# Side-chain replacements in a minibinder for an aldehyde ferredoxin oxidoreductase domain

The target is an aldehyde ferredoxin oxidoreductase C-terminal domain-containing protein from Sutterellaceae, and the sequence used may be just one domain of it. Its site combines helices and loops, with hydrophobic and charged residues side by side.

Target sequence: MLNSLYNRDPMSHGHINFTRCGLPIDVQKRIGEKFWGSPDTVDAIGDYTPTNIYKMKRLQWVVARKELHDMLGICSWTAPWEVSPLREKGYIGDIEMESKVFRAVTGIEMTQDDLDKAGLRAFILQRLYTMRQLKSRNPRQDHDQYPEWIFWDPKDKAPFTKGTIRMERSDIEKSFDLFYGLMDFDVKTGAPTEKSLKEYGLDFALPTMKQEGLM

Starting binder, 93 residues: SRIESIEDVLDEISNVFEDFSRDISFLKKMAREKPEEIEEFAEKIENGEFDDDEFDLDDEEYDPYMVAGYLKMPFAEPTGMSVPALIRELQKQ

Predicted structure:
């Protein structure tokens, strides 16, 4: 369940809000370019497209916002603020709404980047707990897996497309490489690094992780 | 903290949501004026019967399609509400 919705790979159904809800691809590309730096953030019309850094930047953003909304008590499905239905806005919304609401309610100045970083901090902390529960130094191998039917089901056309383009295992592995790189995780293991823990204010966890042989 | 009074908080909240309020007002207007077109497009989108290449998104003739796509994105899935049900909710004052 979380693997398909929270998915470490945006190539599965990770862009569902834009594609499954019927937003035209040109709108998706405008939003992707505006907020994540390229129209390559989204898939081509009717076909799976290879993974890239922009798709992974959006995935990181989705992870941050999912955690942030959970902390703020906001339902992510009722706050689709990256999209506007208004043609006059070019259908582009506002992805800094959470910081504006937070300031209005609390009087505390936090940028949207500060809040998104807090969301990623929560994600990293949960990953440390997952590693402790699994007694694993290698969450890439022991947690971050795709169902085998994605790769080799001969009757599954392309899950997002009109065609026969299948997801390649190498493309999914590249997605993990790129995402772990963005997070400053160990690419081979998917584990947070000492650098990433310090960056996110989680270096207090280092003694425990080292004592348990997990870092 | 930067909050001076309850009125200051309400003013800031109003400013934050002014732009979103325009979006909501537009959705309400479309739900009243073109509910059947929105429902038809929503059904086509769900069934995969619609070709995105046919749209000129800068033409207001296609506003009902954008509304259909928008309503399917955030509001339908979490609540289990269909687009027709969402249109009826938007039509309520």
């Amino acid at each position: 369940m979380l693997n398909s919705l929270y998915n470490r790979d945006p190539m599965s159904h990770g862009h569902i809000n834009f594609t499954r809800c019927g937003l035209p691809i040109d709108v998706q590309k405008r939003i992707g370019e505006k907020f994540w730096g390229s129209p390559d953030t989204v898939d081509a019309i009717g076909d799976y497209t290879p993974t890239n850094i922009y798709k992974m930047k959006r995935l990181q953003w989705v992870v941050a916002r999912k955690e942030l909304h959970d902390m703020l008590g906001i339902c992510s499905w009722t706050a689709p603020w990256e999209v506007s239905p208004l043609r006059e806005k070019g259908y582009i919304g506002d992805i800094e709404m959470e910081s504006k609401v937070f300031r209005a309610v609390t009087g505390i100045e936090m940028t949207q980047d500060d809040l998104d970083k807090a969301g990623l901090r929560a994600f990293i902390l949960q990953r440390l707990y997952t590693m402790r529960q699994l007694k694993s130094r290698n969450p890439r191998q022991d947690h971050d897996q795709y169902p085998e039917w994605i790769f080799w089901d001969p009757k599954d056309k392309a899950p997002f497309t009109k065609g026969t383009i299948r997801m390649e295992r190498s493309d999914i592995e590249k997605s993990f490489d790129l995402f772990y790189g963005l997070m400053d995780f160990d690419v081979k293991t998917g584990a947070p690094t000492e650098k990433s823990l310090k960056e996110y204010g989680l270096d207090f966890a280092l003694p425990t992780m080292k004592q348990e042989g997990l870092m | 903290s930067r909050i001076e009074s309850i009125e200051d908080v309400l003013d800031e909240i109003s400013n934050v949501f002014e732009d979103f309020s325009r979006d909501i007002s537009f959705l309400k207007k479309m739900a009243r004026e073109k509910p059947e077109e929105i429902e038809e497009f929503a059904e086509k989108i769900e069934n995969g019967e619609f070709d995105d290449d046919e749209f000129d998104l800068d033409d207001e003739e296609y506003d009902p399609y954008m509304v259909a796509g928008y309503l399917k994105m955030p509001f339908a899935e979490p609540t289990g509400m269909s687009v027709p049900a969402l249109i009826r909710e938007l039509q309520k004052q």

All structures here are modeled, so every effect on binding is a prediction rather than a measurement. Each mutant is built on the running best and compared with it. Replacements are always in the binder, and the residues they contact belong to the target.

## F17N

The binder's F17 sits in a loop and only grazes V101. Asparagine brings a predicted gain and becomes the running best. N17 hydrogen-bonds to D94 and rests against M97 and K100, so a small amide probably suits this partly charged spot better than a ring. The pose also shifts, which may contribute.

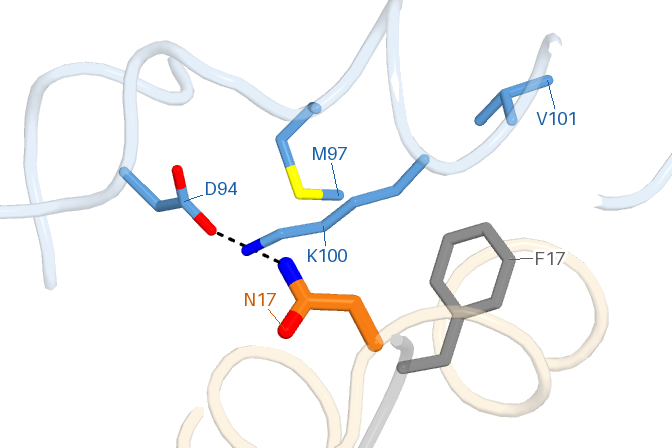
F17N near target D94, M97, K100 and V101, with the old side chain gray, the new one orange and target residues blue. Each close-up shows one of several predicted models, with close polar atoms joined by dashes; only those that persist from model to model count as bonds in the text.

## F26P + E60K

F26, in helix 2, lies against P85 and L86, while E60, in helix 4, forms a salt bridge with R87. Computed binding goes down sharply, and no reliable pose emerges. Proline could distort the helix and lysine could repel R87, so either may be responsible.

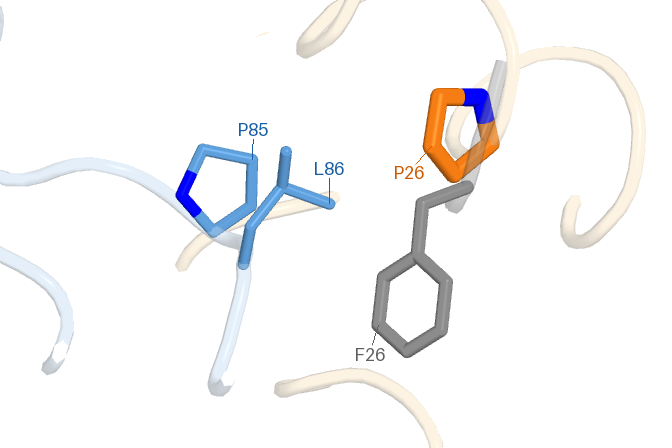
F26P beside target P85 and L86.

## D52A + E77Q

Loop residue D52 touches P24 and hydrogen-bonds to the backbone of I25. E77, in helix 5, brushes S12 and G14. The pair is computed to be highly unfavorable, leaving the binder's placement uncertain. Losing D52's hydrogen bond is a plausible cause, though E77Q cannot be excluded.

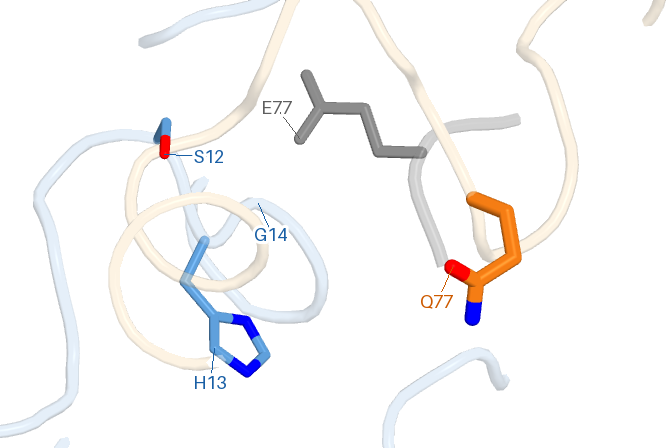
E77Q laid onto the earlier design's pose, with target S12, H13 and G14.

## D23A

D23, in helix 2, hydrogen-bonds to S84, touches P85 and forms a salt bridge with K89. Alanine gives a large predicted loss, with no dependable pose. A methyl group is probably too small to engage this loop and can make neither polar interaction.

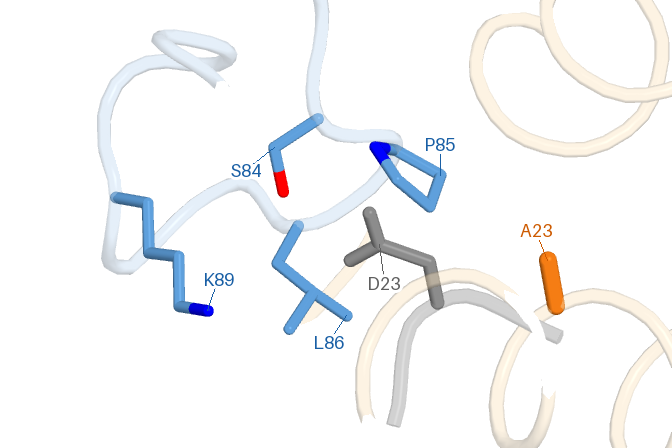
D23A with target S84, P85, L86 and K89.

## L27R + D63G

L27 rests on P85 from helix 2, and D63 pairs with R87 from helix 4. Computed binding falls steeply, and the complex cannot be modeled with confidence. Arginine puts charge at a nonpolar contact, while glycine removes a salt bridge and may loosen the helix. Either could account for the drop.

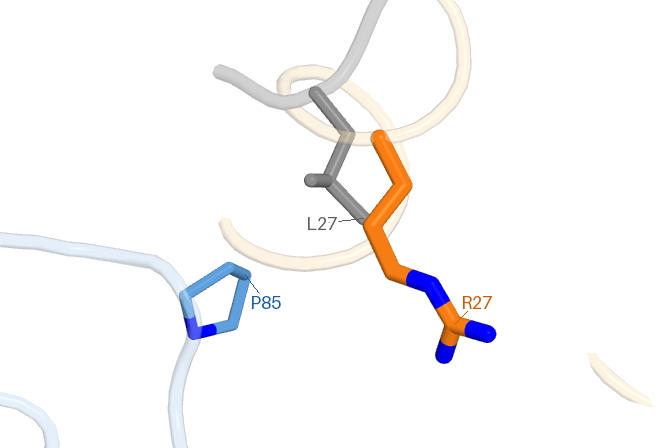
L27R next to target P85.

## F26E + Y70K

F26 covers P85 and L86, and Y70, in helix 4, covers V83, S84 and P85. The predicted loss is large, with no convincing pose. Both replacements trade an aromatic ring for a charge, which likely suits this mostly nonpolar ridge poorly.

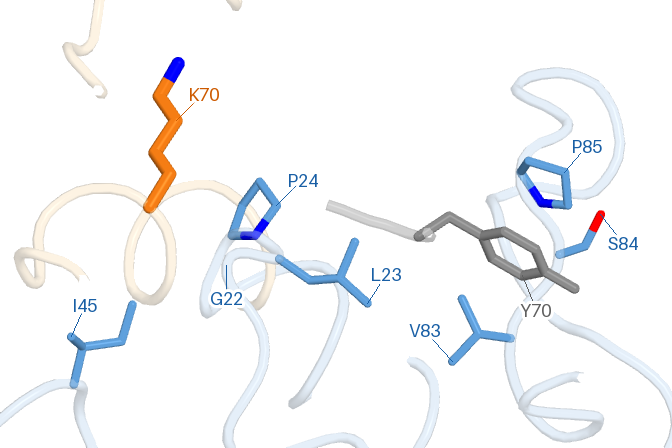
Y70K laid onto the earlier design's pose, with target residues including V83, S84 and P85.

## G69V + P78M

G69, in helix 4, is barely in reach of C21 and L23, while P78, in helix 5, leans on W77. This mutant is computed to be favorable and becomes the running best. V69 now fits against G22 and L23, and M78 keeps the W77 contact. Valine may fill a gap left by glycine, although the pair alone cannot settle which replacement helps.

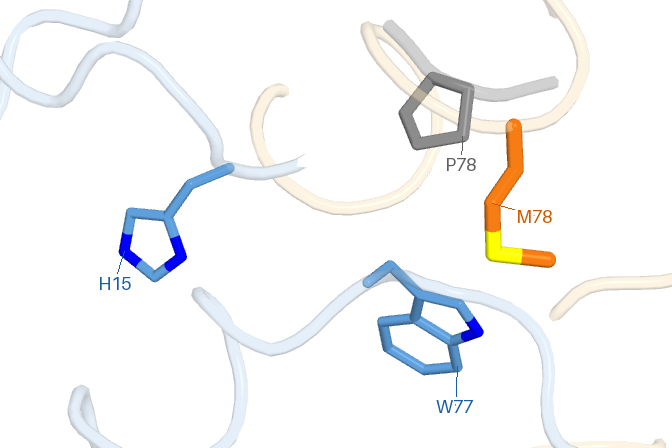
P78M with target H15 and W77.

## D23Y + D63E

D23 makes its polar contacts with S84 and K89, and D63 pairs with R87. Computed binding is essentially unchanged, so the running best stays. Y23 spreads across S84, P85, L86 and K89, and E63 preserves the salt bridge. Broader packing may offset the lost polar contacts, something alanine at position 23 could not offer.

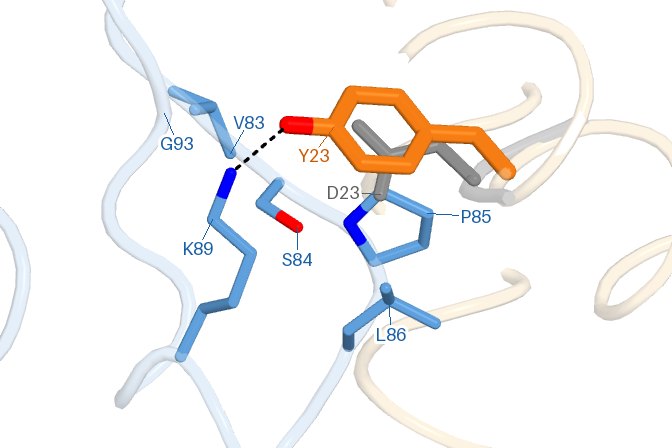
D23Y with target residues including S84, P85, L86 and K89.

## Y70M + K72I

Y70 spans V83 through P85, whereas its helix 4 neighbor K72 scarcely meets C21. The result is a large predicted loss. The binder takes a different pose, with M70 against P80 and I72 making no lasting contact. The tyrosine ring may help seat the binder, though neither mutant at position 70 changes it alone.

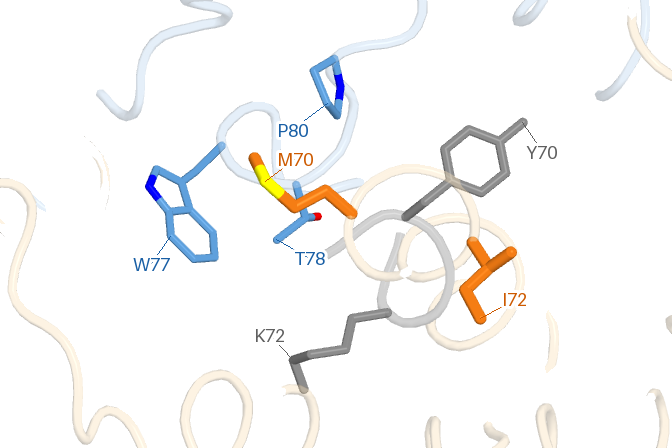
Y70M + K72I, with the old binder laid onto the new pose near target W77, T78 and P80.

## E7A + D19Y

E7, in helix 1, has no stable target contact. D19, in helix 2, forms a backbone hydrogen bond and a salt bridge with K89, but sits close to the like-charged D94. Computed binding goes up, making this the running best.

A7 still makes no lasting contact. Y19 keeps the backbone bond, lies along K89, G93 and D94, and hydrogen-bonds to the backbone of I92 and G93. These contacts and relief from charge repulsion probably outweigh the lost salt bridge, though E7A may contribute indirectly.

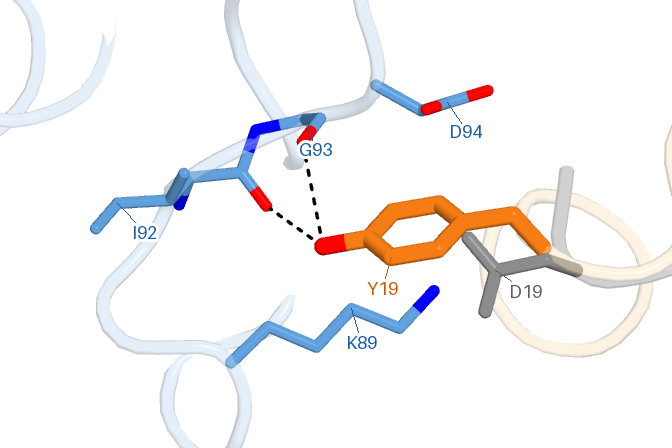
D19Y with target K89, I92, G93 and D94.

## I13Y

I13, in helix 1, nestles against W81 and M97. Tyrosine is predicted to be about neutral and is not kept. It retains both contacts and reaches W77, while the binder's M73 loses touch with P80. There seems to be room for a larger residue, but little to gain.

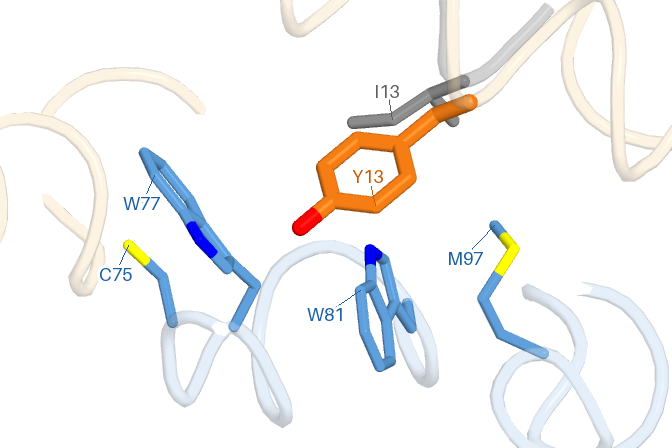
I13Y with target C75, W77, W81 and M97.

## D51V + D58E

Both positions are in loops: D51 has no persistent target contact, and D58 just skims R87. The mutant is computed to be strongly unfavorable. Neither new side chain holds onto the target, and the binder's L57 loses its backbone hydrogen bond to Y91. Direct contacts at the replaced positions do not explain the drop, but altered loop shape might.

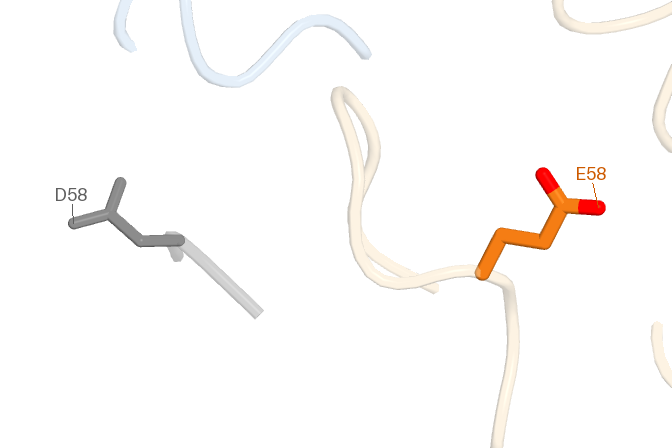
D58E, with the old binder laid onto the new pose and no target residue near enough to draw.

## Y19P + M78V

Y19 engages K89 and I92 through D94, while M78 now touches S76. Computed binding goes down. P19 keeps only the backbone bond to K89, and V78 contacts W77. Losing the tyrosine's packing and hydrogen bonds is a likely factor, though M78V may share responsibility.

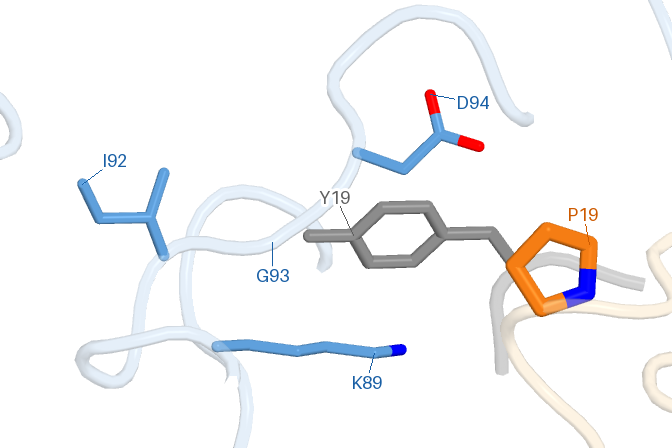
Y19P with target K89, I92, G93 and D94.

## Y19I + F75T

Y19 holds the same loop, and F75, in helix 5, sits against A79. This pair yields a predicted loss. I19 retains only the backbone bond to K89, while T75 meets W77. Hydrophobic bulk alone seems unable to stand in for tyrosine's reach and hydroxyl, although F75T complicates that reading.

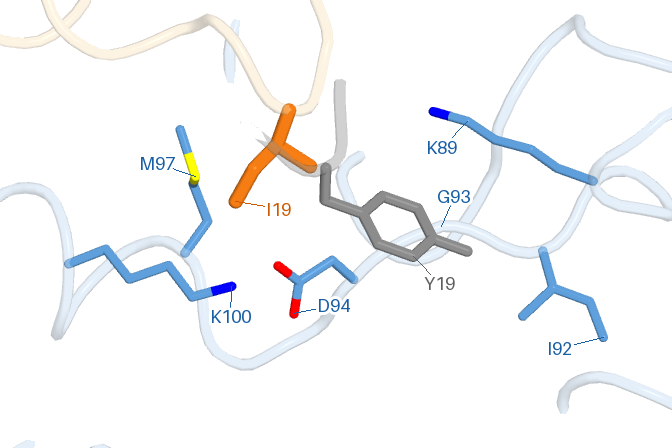
Y19I with target residues including K89, I92, G93 and D94.

## L57F

Loop residue L57 touches D26, V27 and Y91, and its backbone hydrogen-bonds to Y91. Phenylalanine leaves computed binding about level, so leucine stays. F57 packs against P24 instead and keeps the backbone bond, which may matter more than the exact hydrophobic side chain.

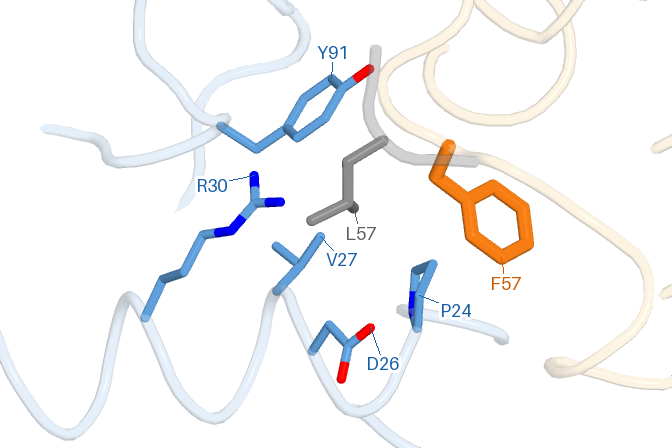
L57F with target P24, D26, V27, R30 and Y91.

## V69G

V69 fits against G22 and L23. Returning it to glycine causes a large predicted loss. G69 only grazes C21 and L23, and other contacts disappear, including the bond from the binder's L57 to Y91. This single replacement isolates valine's value, which probably comes from filling space and steadying the helix.

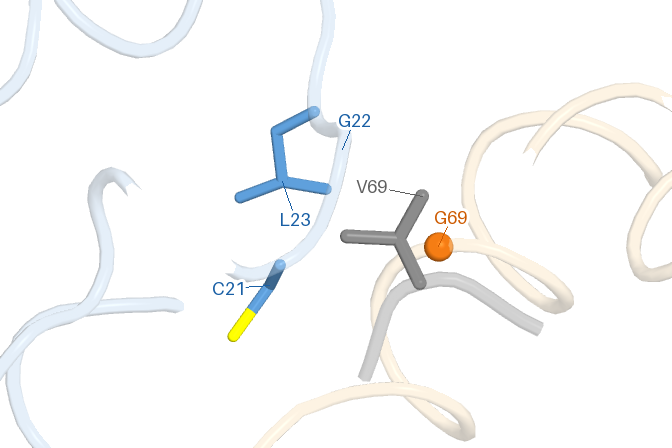
V69G with target C21, G22 and L23.

## What this target wants from a binder

The best design overall carries E7A + F17N + D19Y + G69V + P78M. It shows a large predicted gain over the start, with a confidently modeled interface.

Final sequence: SRIESIADVLDEISNVNEYFSRDISFLKKMAREKPEEIEEFAEKIENGEFDDDEFDLDDEEYDPYMVAVYLKMPFAEMTGMSVPALIRELQKQ

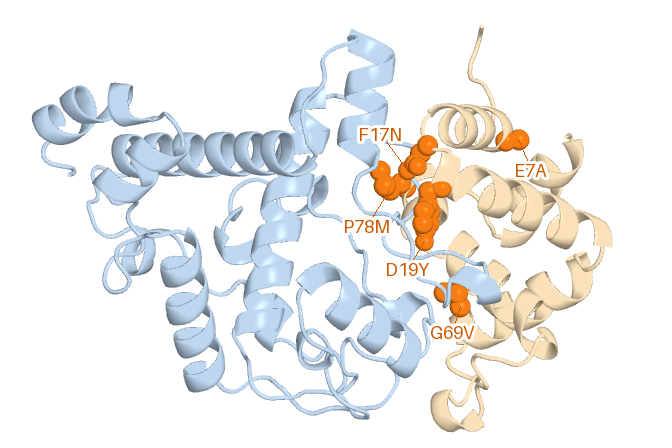
The final complex, with the target pale blue, the binder pale orange and side chains that differ from the start as orange spheres.

The predictions favor valine over glycine at binder position 69, against target G22 and L23, and asparagine over phenylalanine at 17, beside target D94 and K100. Single replacements support both. Tyrosine at 19 appears to suit the target's K89 to D94 stretch, though that evidence comes from pairs.

Along the target's V83 to L86 ridge, the models favor keeping the binder's F26, L27 and Y70. Position 23 seems to need either aspartate's polar contacts or a ring's broad packing. Paired mutants also suggest keeping the binder's D52 near target I25 and an acid at 63 facing target R87. Positions 13 and 57 accept aromatic side chains without predicted benefit.

The predictions argue against alanine at 23 and glycine at 69, and less directly against new charges or helix-breaking residues where the binder meets the ridge. Even binder loop residues with little target contact, such as D51 and D58, may be costly to replace.